Minibinder designs against a Bacteroidota Mur ligase domain-containing protein

The surface covered on this Mur ligase domain-containing protein from Bacteroidota was a largely hydrophobic helix face and a neighboring loop bearing phenylalanines, rimmed by lysines and arginines. A 69-residue minibinder lay across it with two helices.

Target sequence: MELGKINRVFFVGIGGIGMSALARYFAKRGQVVCGYDKTRTKLTEALEQEGILITYLDESSALPCAFLDHHEDTLIVYTPAIPKDSKILNHFRDKGFSLKKTFRSFRHH

Starting binder: GEDRYEEIEEYREEFREFYRWFLREESNNGGVSDEELREFLKEFDEAFKIFEEEERELDDDYEDEEDDQ

Structure prediction before any mutation:
């Protein structure tokens, strides 16, 4: 896969250790970073305090305007833990965005 | 235990490899300086600290146990 310069990254499952770290890193580099997670955690709150928009509702209507188009310079990153029937993930897939599945999530147990 | 520590280190390594993949896909043959990689890994370490704090708070009841030391 050859992508042009990525200007926008949306994280599906942004509250994981790896995902939140990626989000923060790319936001500091000037990319537009937003995300979704089903659970509000200290990690997601830290990201929000830094200006990253996060939705906690799995609906495409909750997506920020910056991610409604611009397919050619947008990357969608998701964790394997996201349910197959996730409405946000399937919205990005159905609209033809570039998707990248990451490594497994490290979890509380 | 030791297995949990190894799991975290494997996860950190996978995080590093994802970053290398991303840079290769975004720009051709861009070298990653040691400093840039170190800054990237610092974000993982900071996120892990926040995760550990939350885990401790989820395990904490309002129950101060006296420490006899």

Binder helix 1 laid aromatic side chains on target I17, G18, L22, Y25, F103 and F106. Helix 2 shared that patch and paired glutamates with target R24, K28, R29 and K42. All structures were modeled, and the effects on binding were estimated from them without experimental testing. Each design was made from the current lead, the best sequence up to that point, and its mutations were carried forward only where stated.

1. Y11I/F15E/F44Y changed three aromatic residues. Binder Y11 had touched target I17, G18, F103, R104 and F106, binder F15 had covered target G18, A21, L22 and F103, and binder F44 had rested on target I17. The predicted outcome was a less stable complex. The variant could not be placed reliably. Putting a glutamate on a hydrophobic patch was a plausible cause, though it was not tested alone.

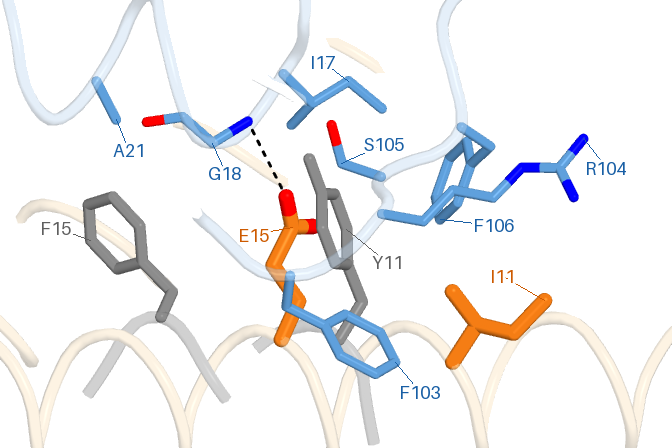
Y11I and F15E near target I17, G18, F103 and F106, with old side chains in gray, new ones in orange and target residues in blue. Here and below, any dashes link polar atoms that lie close in one sampled model; the text follows the consensus of the predictions, so the two can differ.

2. F44L shortened the binder side chain resting on target I17. In the model, the mutant looked like a step backward. It had no dependable bound position, and the ring may have supplied packing that this particular sequence needed.

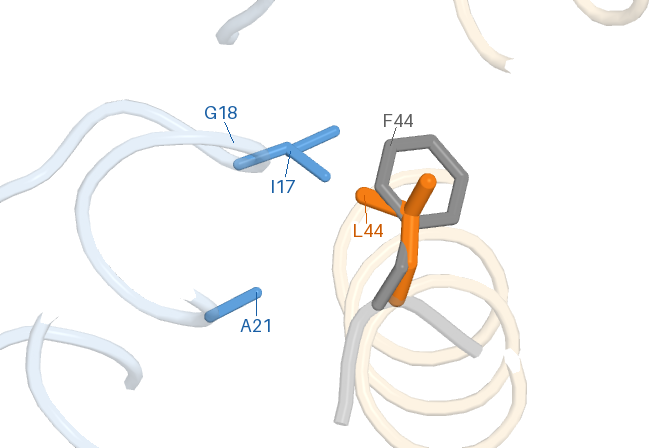
F44L beside target I17, G18 and A21.

3. A47S added a hydroxyl to a binder alanine that lay against target I17. With this mutation introduced, binding was expected to improve, and the design became the current lead. The serine kept that contact, reached target L43 and hydrogen-bonded to target S20 and R24. It probably suited the site by satisfying polar neighbors while adding little bulk.

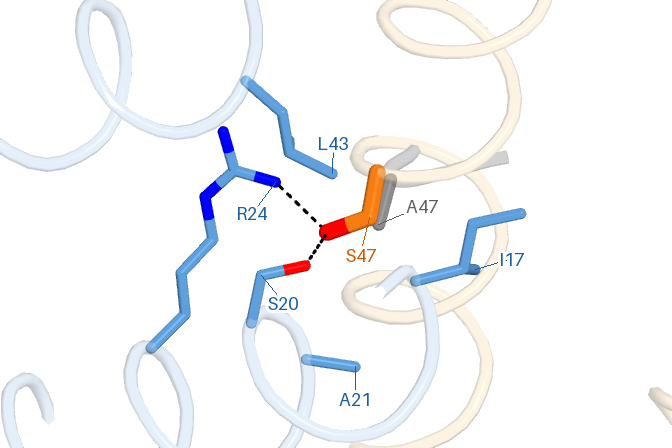
A47S among target I17, S20, R24 and L43.

4. E14R reversed the charge of a binder residue that had formed a salt bridge with target R104. Compared with the current lead, it was predicted to reduce affinity sharply. No convincing complex emerged, most likely because an attraction had become a repulsion between arginines.

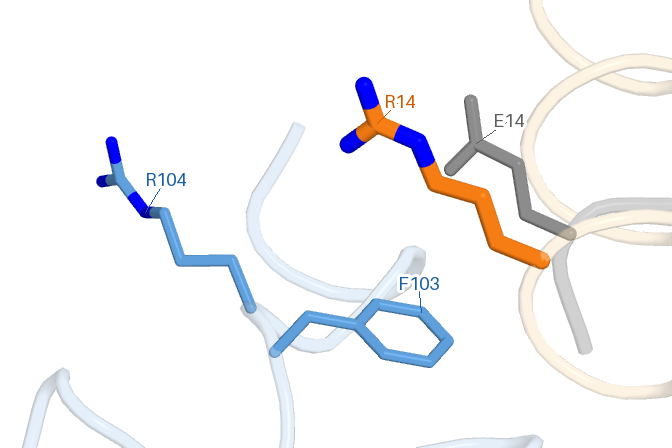
E14R next to target F103 and R104.

5. Y11G/F18W/F40Y altered both helices. Binder Y11 had spanned target I17 and the loop from F103 to F106, binder F18 had touched target T102 and F103, and binder F40 had met target L22 and Y25. The set appeared highly detrimental to predicted binding, and its placement was uncertain. Glycine removes the side chain and favors helix fraying, which made Y11G a reasonable but unproven suspect.

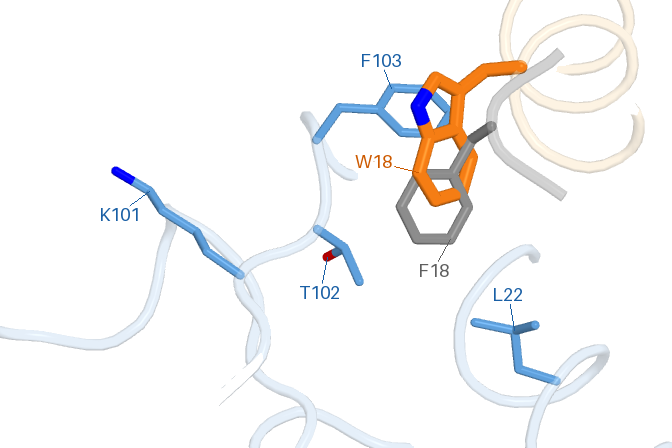
F18W near target L22, T102 and F103, with the variant overlaid on the earlier design's pose.

6. L23M replaced a binder leucine in contact with target L3. The variant was computed to be a far worse binder than the current lead. The model gave no trustworthy arrangement, and the contacts did not explain so large an effect from so mild a change.

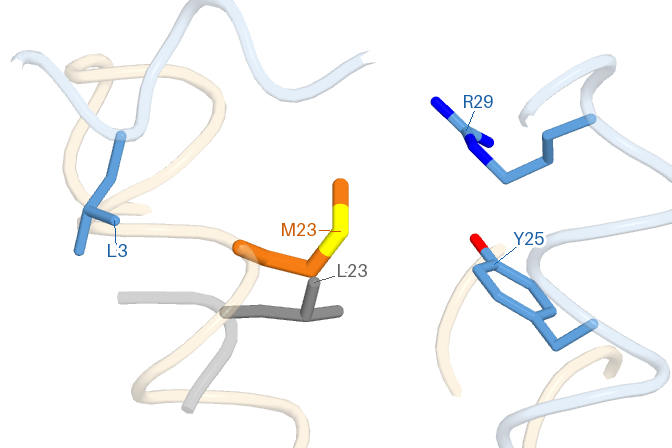
L23M with target L3, Y25 and R29.

7. F18W/Y19F/E43A enlarged a ring, removed a hydroxyl and removed a charge. Binder F18 had touched target T102 and F103, binder Y19 had hydrogen-bonded to target Y25, and binder E43 had lain on target A21 and R24 while pairing with K28. The predicted outcome was a more stable complex, and all three mutations were kept. Binder W18 and F19 both reached target L22, while binder A43 stayed on target A21 and made a backbone hydrogen bond to R24. Fuller hydrophobic packing apparently outweighed the lost polar contacts, though no single mutation could be credited.

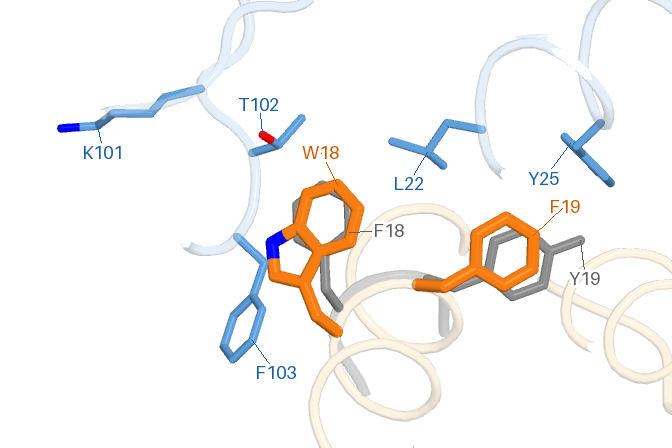
F18W and Y19F against target L22, Y25, T102 and F103.

8. E14P/E46V/E54R replaced three binder glutamates. The first had touched target F103 and paired with R104, the second had grazed target R24, and the third had leaned on target K42. The modeled mutant looked like a long step backward, with no well-defined binding mode. Proline probably disturbed helix 1 while removing its salt bridge, and the arginine may have been repelled by target K42.

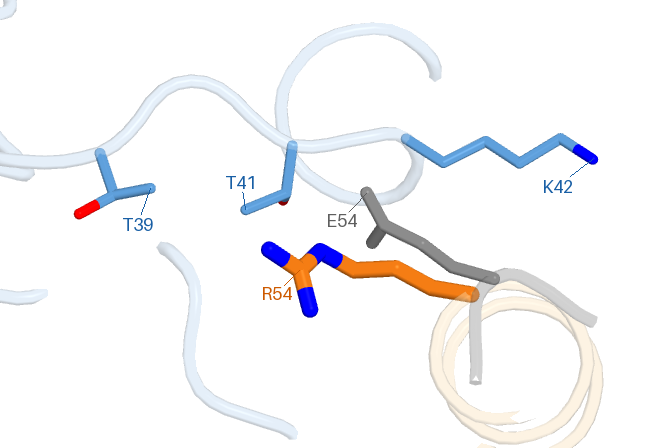
E54R near target T39, T41 and K42.

9. D3R/F15V/E36D changed binder D3, which had no lasting target contact, F15, which covered target G18, L22 and F103, and E36, which paired with target R29. With these introduced, binding was expected to improve, and the design became the current lead. Binder R3 stayed free of the target, V15 touched only target F103, and D36 lay against target Y25 and hydrogen-bonded to it. That bond may have helped, but the contacts did not clearly explain the gain.

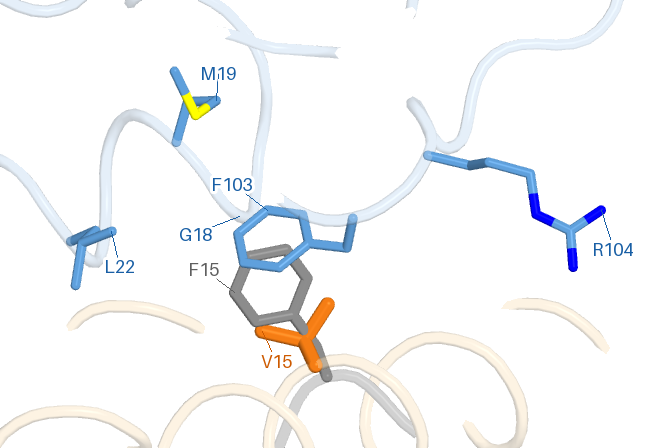
F15V beside target G18, L22 and F103.

10. F19Y/N28R/E46T restored a hydroxyl to binder F19, which sat on target L22 and Y25, and changed binder N28 and E46, which only brushed target E2 and R24, respectively. Compared with the current lead, it was predicted to reduce affinity greatly. Binder Y19 hydrogen-bonded to target Y25 but left L22, and binder D36 lost its own bond to Y25. Binder R28 found no regular partner, and T46 remained marginal. The hydroxyl may have competed for target Y25 at the cost of packing, although its effect was not isolated.

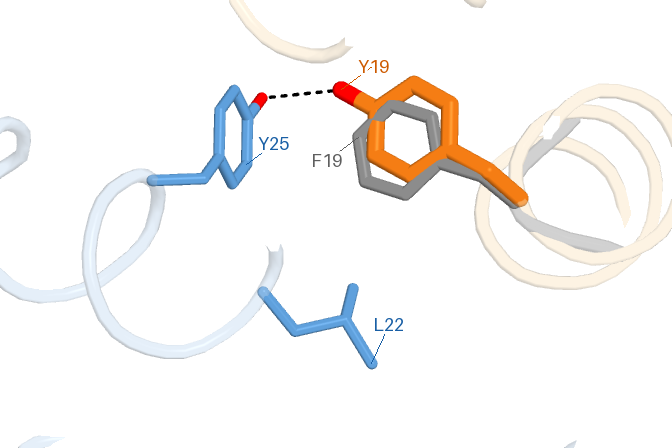
F19Y with target L22 and Y25.

11. F44L was tried again, with binder F44 now lying on target I17 and G18. It appeared roughly inconsequential for predicted binding and was not kept. The leucine touched target I17 and A21, and binder F48 gained contact with target F106. The contrast with design 2 suggested that the need for this ring depended on its neighbors.

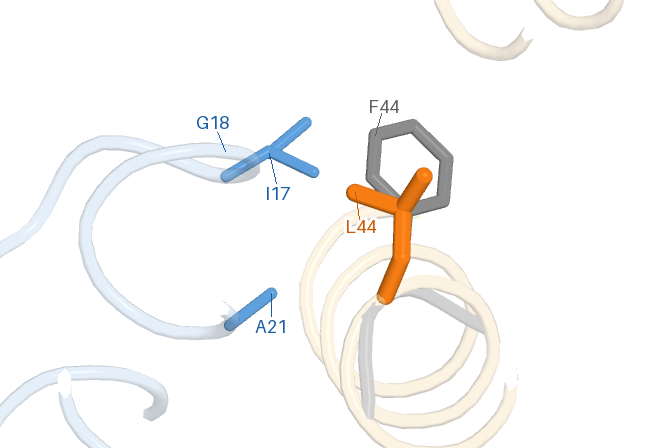
F44L near target I17, G18 and A21.

12. L23Q/S47R/F51L changed three contact residues. Binder L23 had touched target Y25, binder S47 had hydrogen-bonded to target S20 and R24, and binder F51 had bridged target I17 and F106. The variant was computed to be a much poorer binder than the current lead and could not be positioned with confidence. Arginine was probably too large for the serine's niche and unwelcome beside target R24, though the other mutations may have contributed.

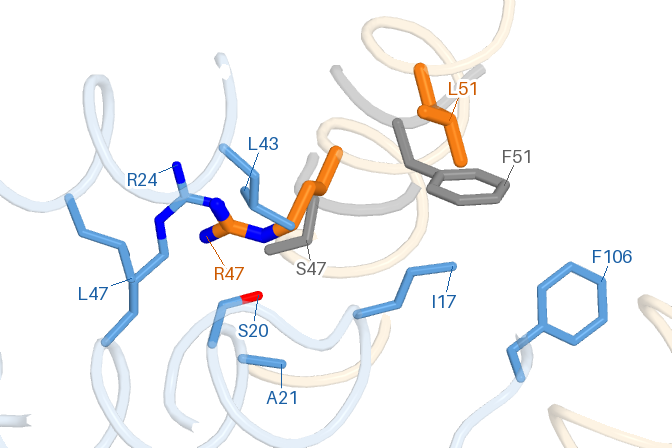
S47R and F51L near target I17, S20, R24 and F106, with the variant overlaid on the earlier design's pose.

13. W18T/F40I/E46D shrank three side chains. Binder W18 had covered target L22, T102 and F103, binder F40 had covered target A21, L22 and Y25, and binder E46 had skimmed target R24. The predicted outcome was a strongly destabilized complex. Binder T18 retained only target F103 and I40 only target Y25, while D46 stayed peripheral. The short, branched replacements both lost target L22 and probably left the center underfilled.

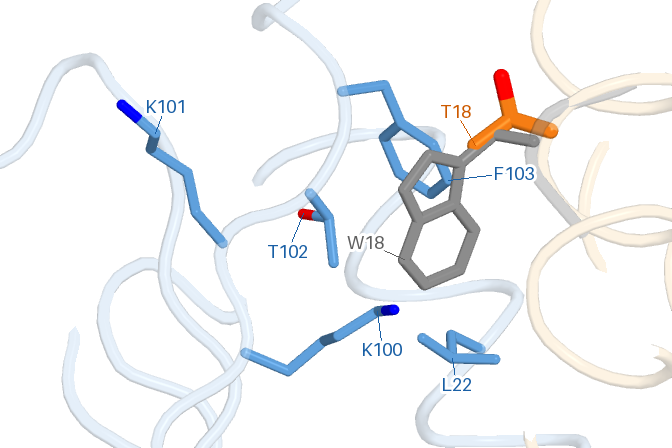
W18T facing target L22, K100, T102 and F103.

14. I8L/F44L/E46K changed binder I8 on target F106, binder F44 on target I17 and G18, and binder E46 at the fringe of target R24. In the model, this mutant looked like an improvement, and it became the current lead. Binder L8 held target F106, L44 moved onto target A21, and K46 formed a salt bridge with target E50 despite lying against the like-charged R24. Binder R4 also engaged target F106 and the backbone of R107. Since F44L alone had been about neutral in this background, the gain probably involved one or both of the other mutations.

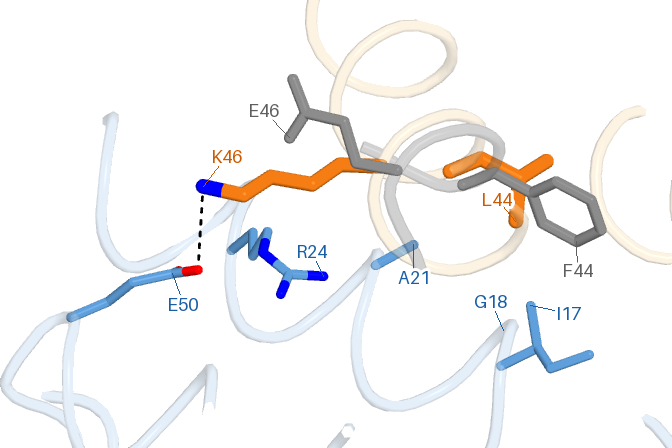
F44L and E46K with target I17, A21, R24 and E50.

15. F51H replaced a binder ring nestled among target I17, F106, R107 and H108. With histidine introduced, binding was expected to weaken severely. Binder H51 kept only target I17, and binder R4 lost its hold on target F106 and R107. The smaller, more polar ring seemed unable to link the target's helix and loop.

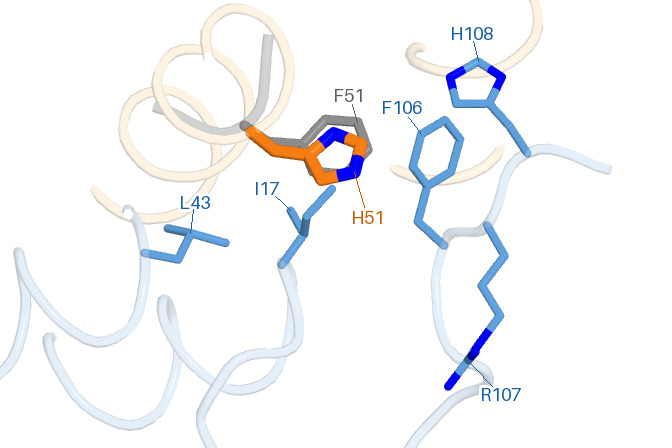
F51H among target I17, F106, R107 and H108.

16. R12A/E39D/E55Q changed binder R12, which had no persistent target contact, E39, which paired with target K28, and E55, which grazed target H108 and H109. Compared with the current lead, it was predicted to reduce affinity steeply. Binder D39 kept the salt bridge and Q55 hydrogen-bonded to target H108, but binder E54 lost its bond to that histidine and binder R4 left target F106 and R107. A looser grip on the loop may have mattered, though it explained the size of the drop poorly.

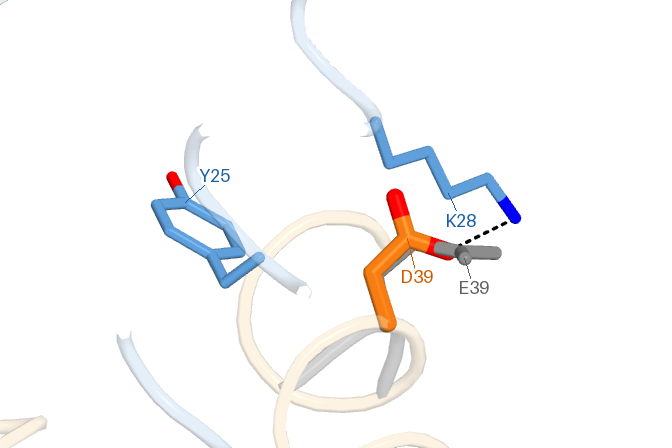
E39D beside target Y25 and K28.

17. L23M was tried again, with binder L23 now only just reaching target Y25. It appeared detrimental to predicted binding. The methionine contacted target L3 and Y25, while binder D36 lost a salt bridge with target R29. Methionine had now fared worse in two backgrounds, perhaps because its flexible chain cost more to immobilize than its contacts returned.

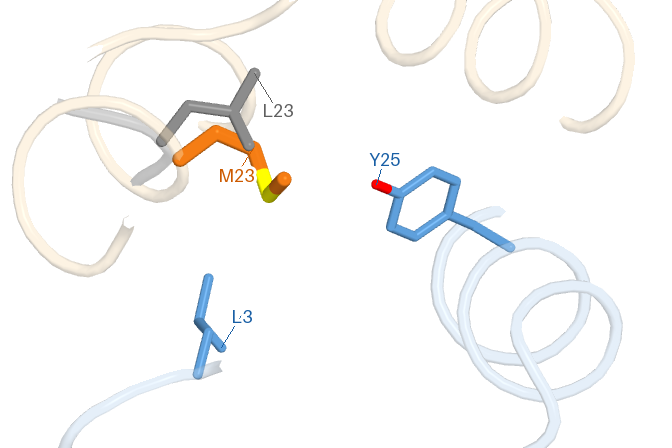
L23M near target L3 and Y25.

The best sequence overall was design 14, which carried D3R/I8L/F15V/F18W/Y19F/E36D/E43A/F44L/E46K/A47S. It was predicted to bind far better than the starting binder, with a confidently modeled interface.

Final binder: GERRYEELEEYREEVREWFRWFLREESNNGGVSDEDLREFLKALDKSFKIFEEEERELDDDYEDEEDDQ

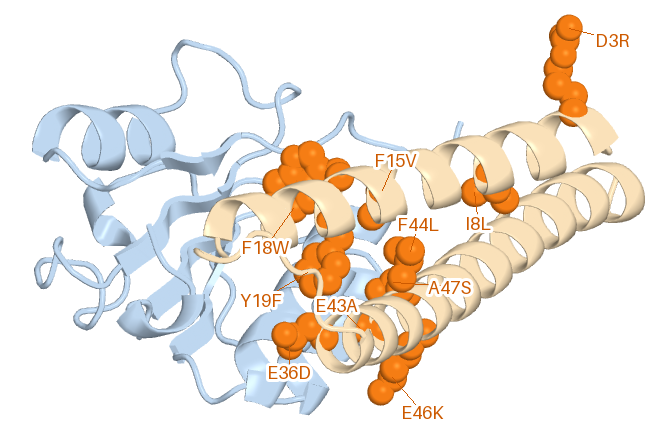
The whole final complex, with the target in pale blue, the binder in pale orange and side chains that differ from the start as orange spheres.

The predictions favored a hydrophobic center built from large rings: binder W18, F19 and F40 around target L22, and binder Y11 and F51 between target I17 and F106. Smaller side chains sufficed at binder positions 15, 43 and 44, over target G18 and A21, although leucine at 44 depended on its surroundings. Binder position 47 favored a small hydroxyl for target S20 and R24. At the rim, the favored sequence matched charges, pairing binder E14, D36, E39 and E57 with target R104, R29, K28 and K42, respectively, and binder K46 with target E50.

Single mutations in the binder argued against arginine at 14, methionine at 23 and histidine at 51. Less directly, the predictions for combined mutations disfavored losing the rings at 11, 18 and 40, placing an acid at 15, restoring the hydroxyl at 19, crowding position 47 or putting proline into helix 1.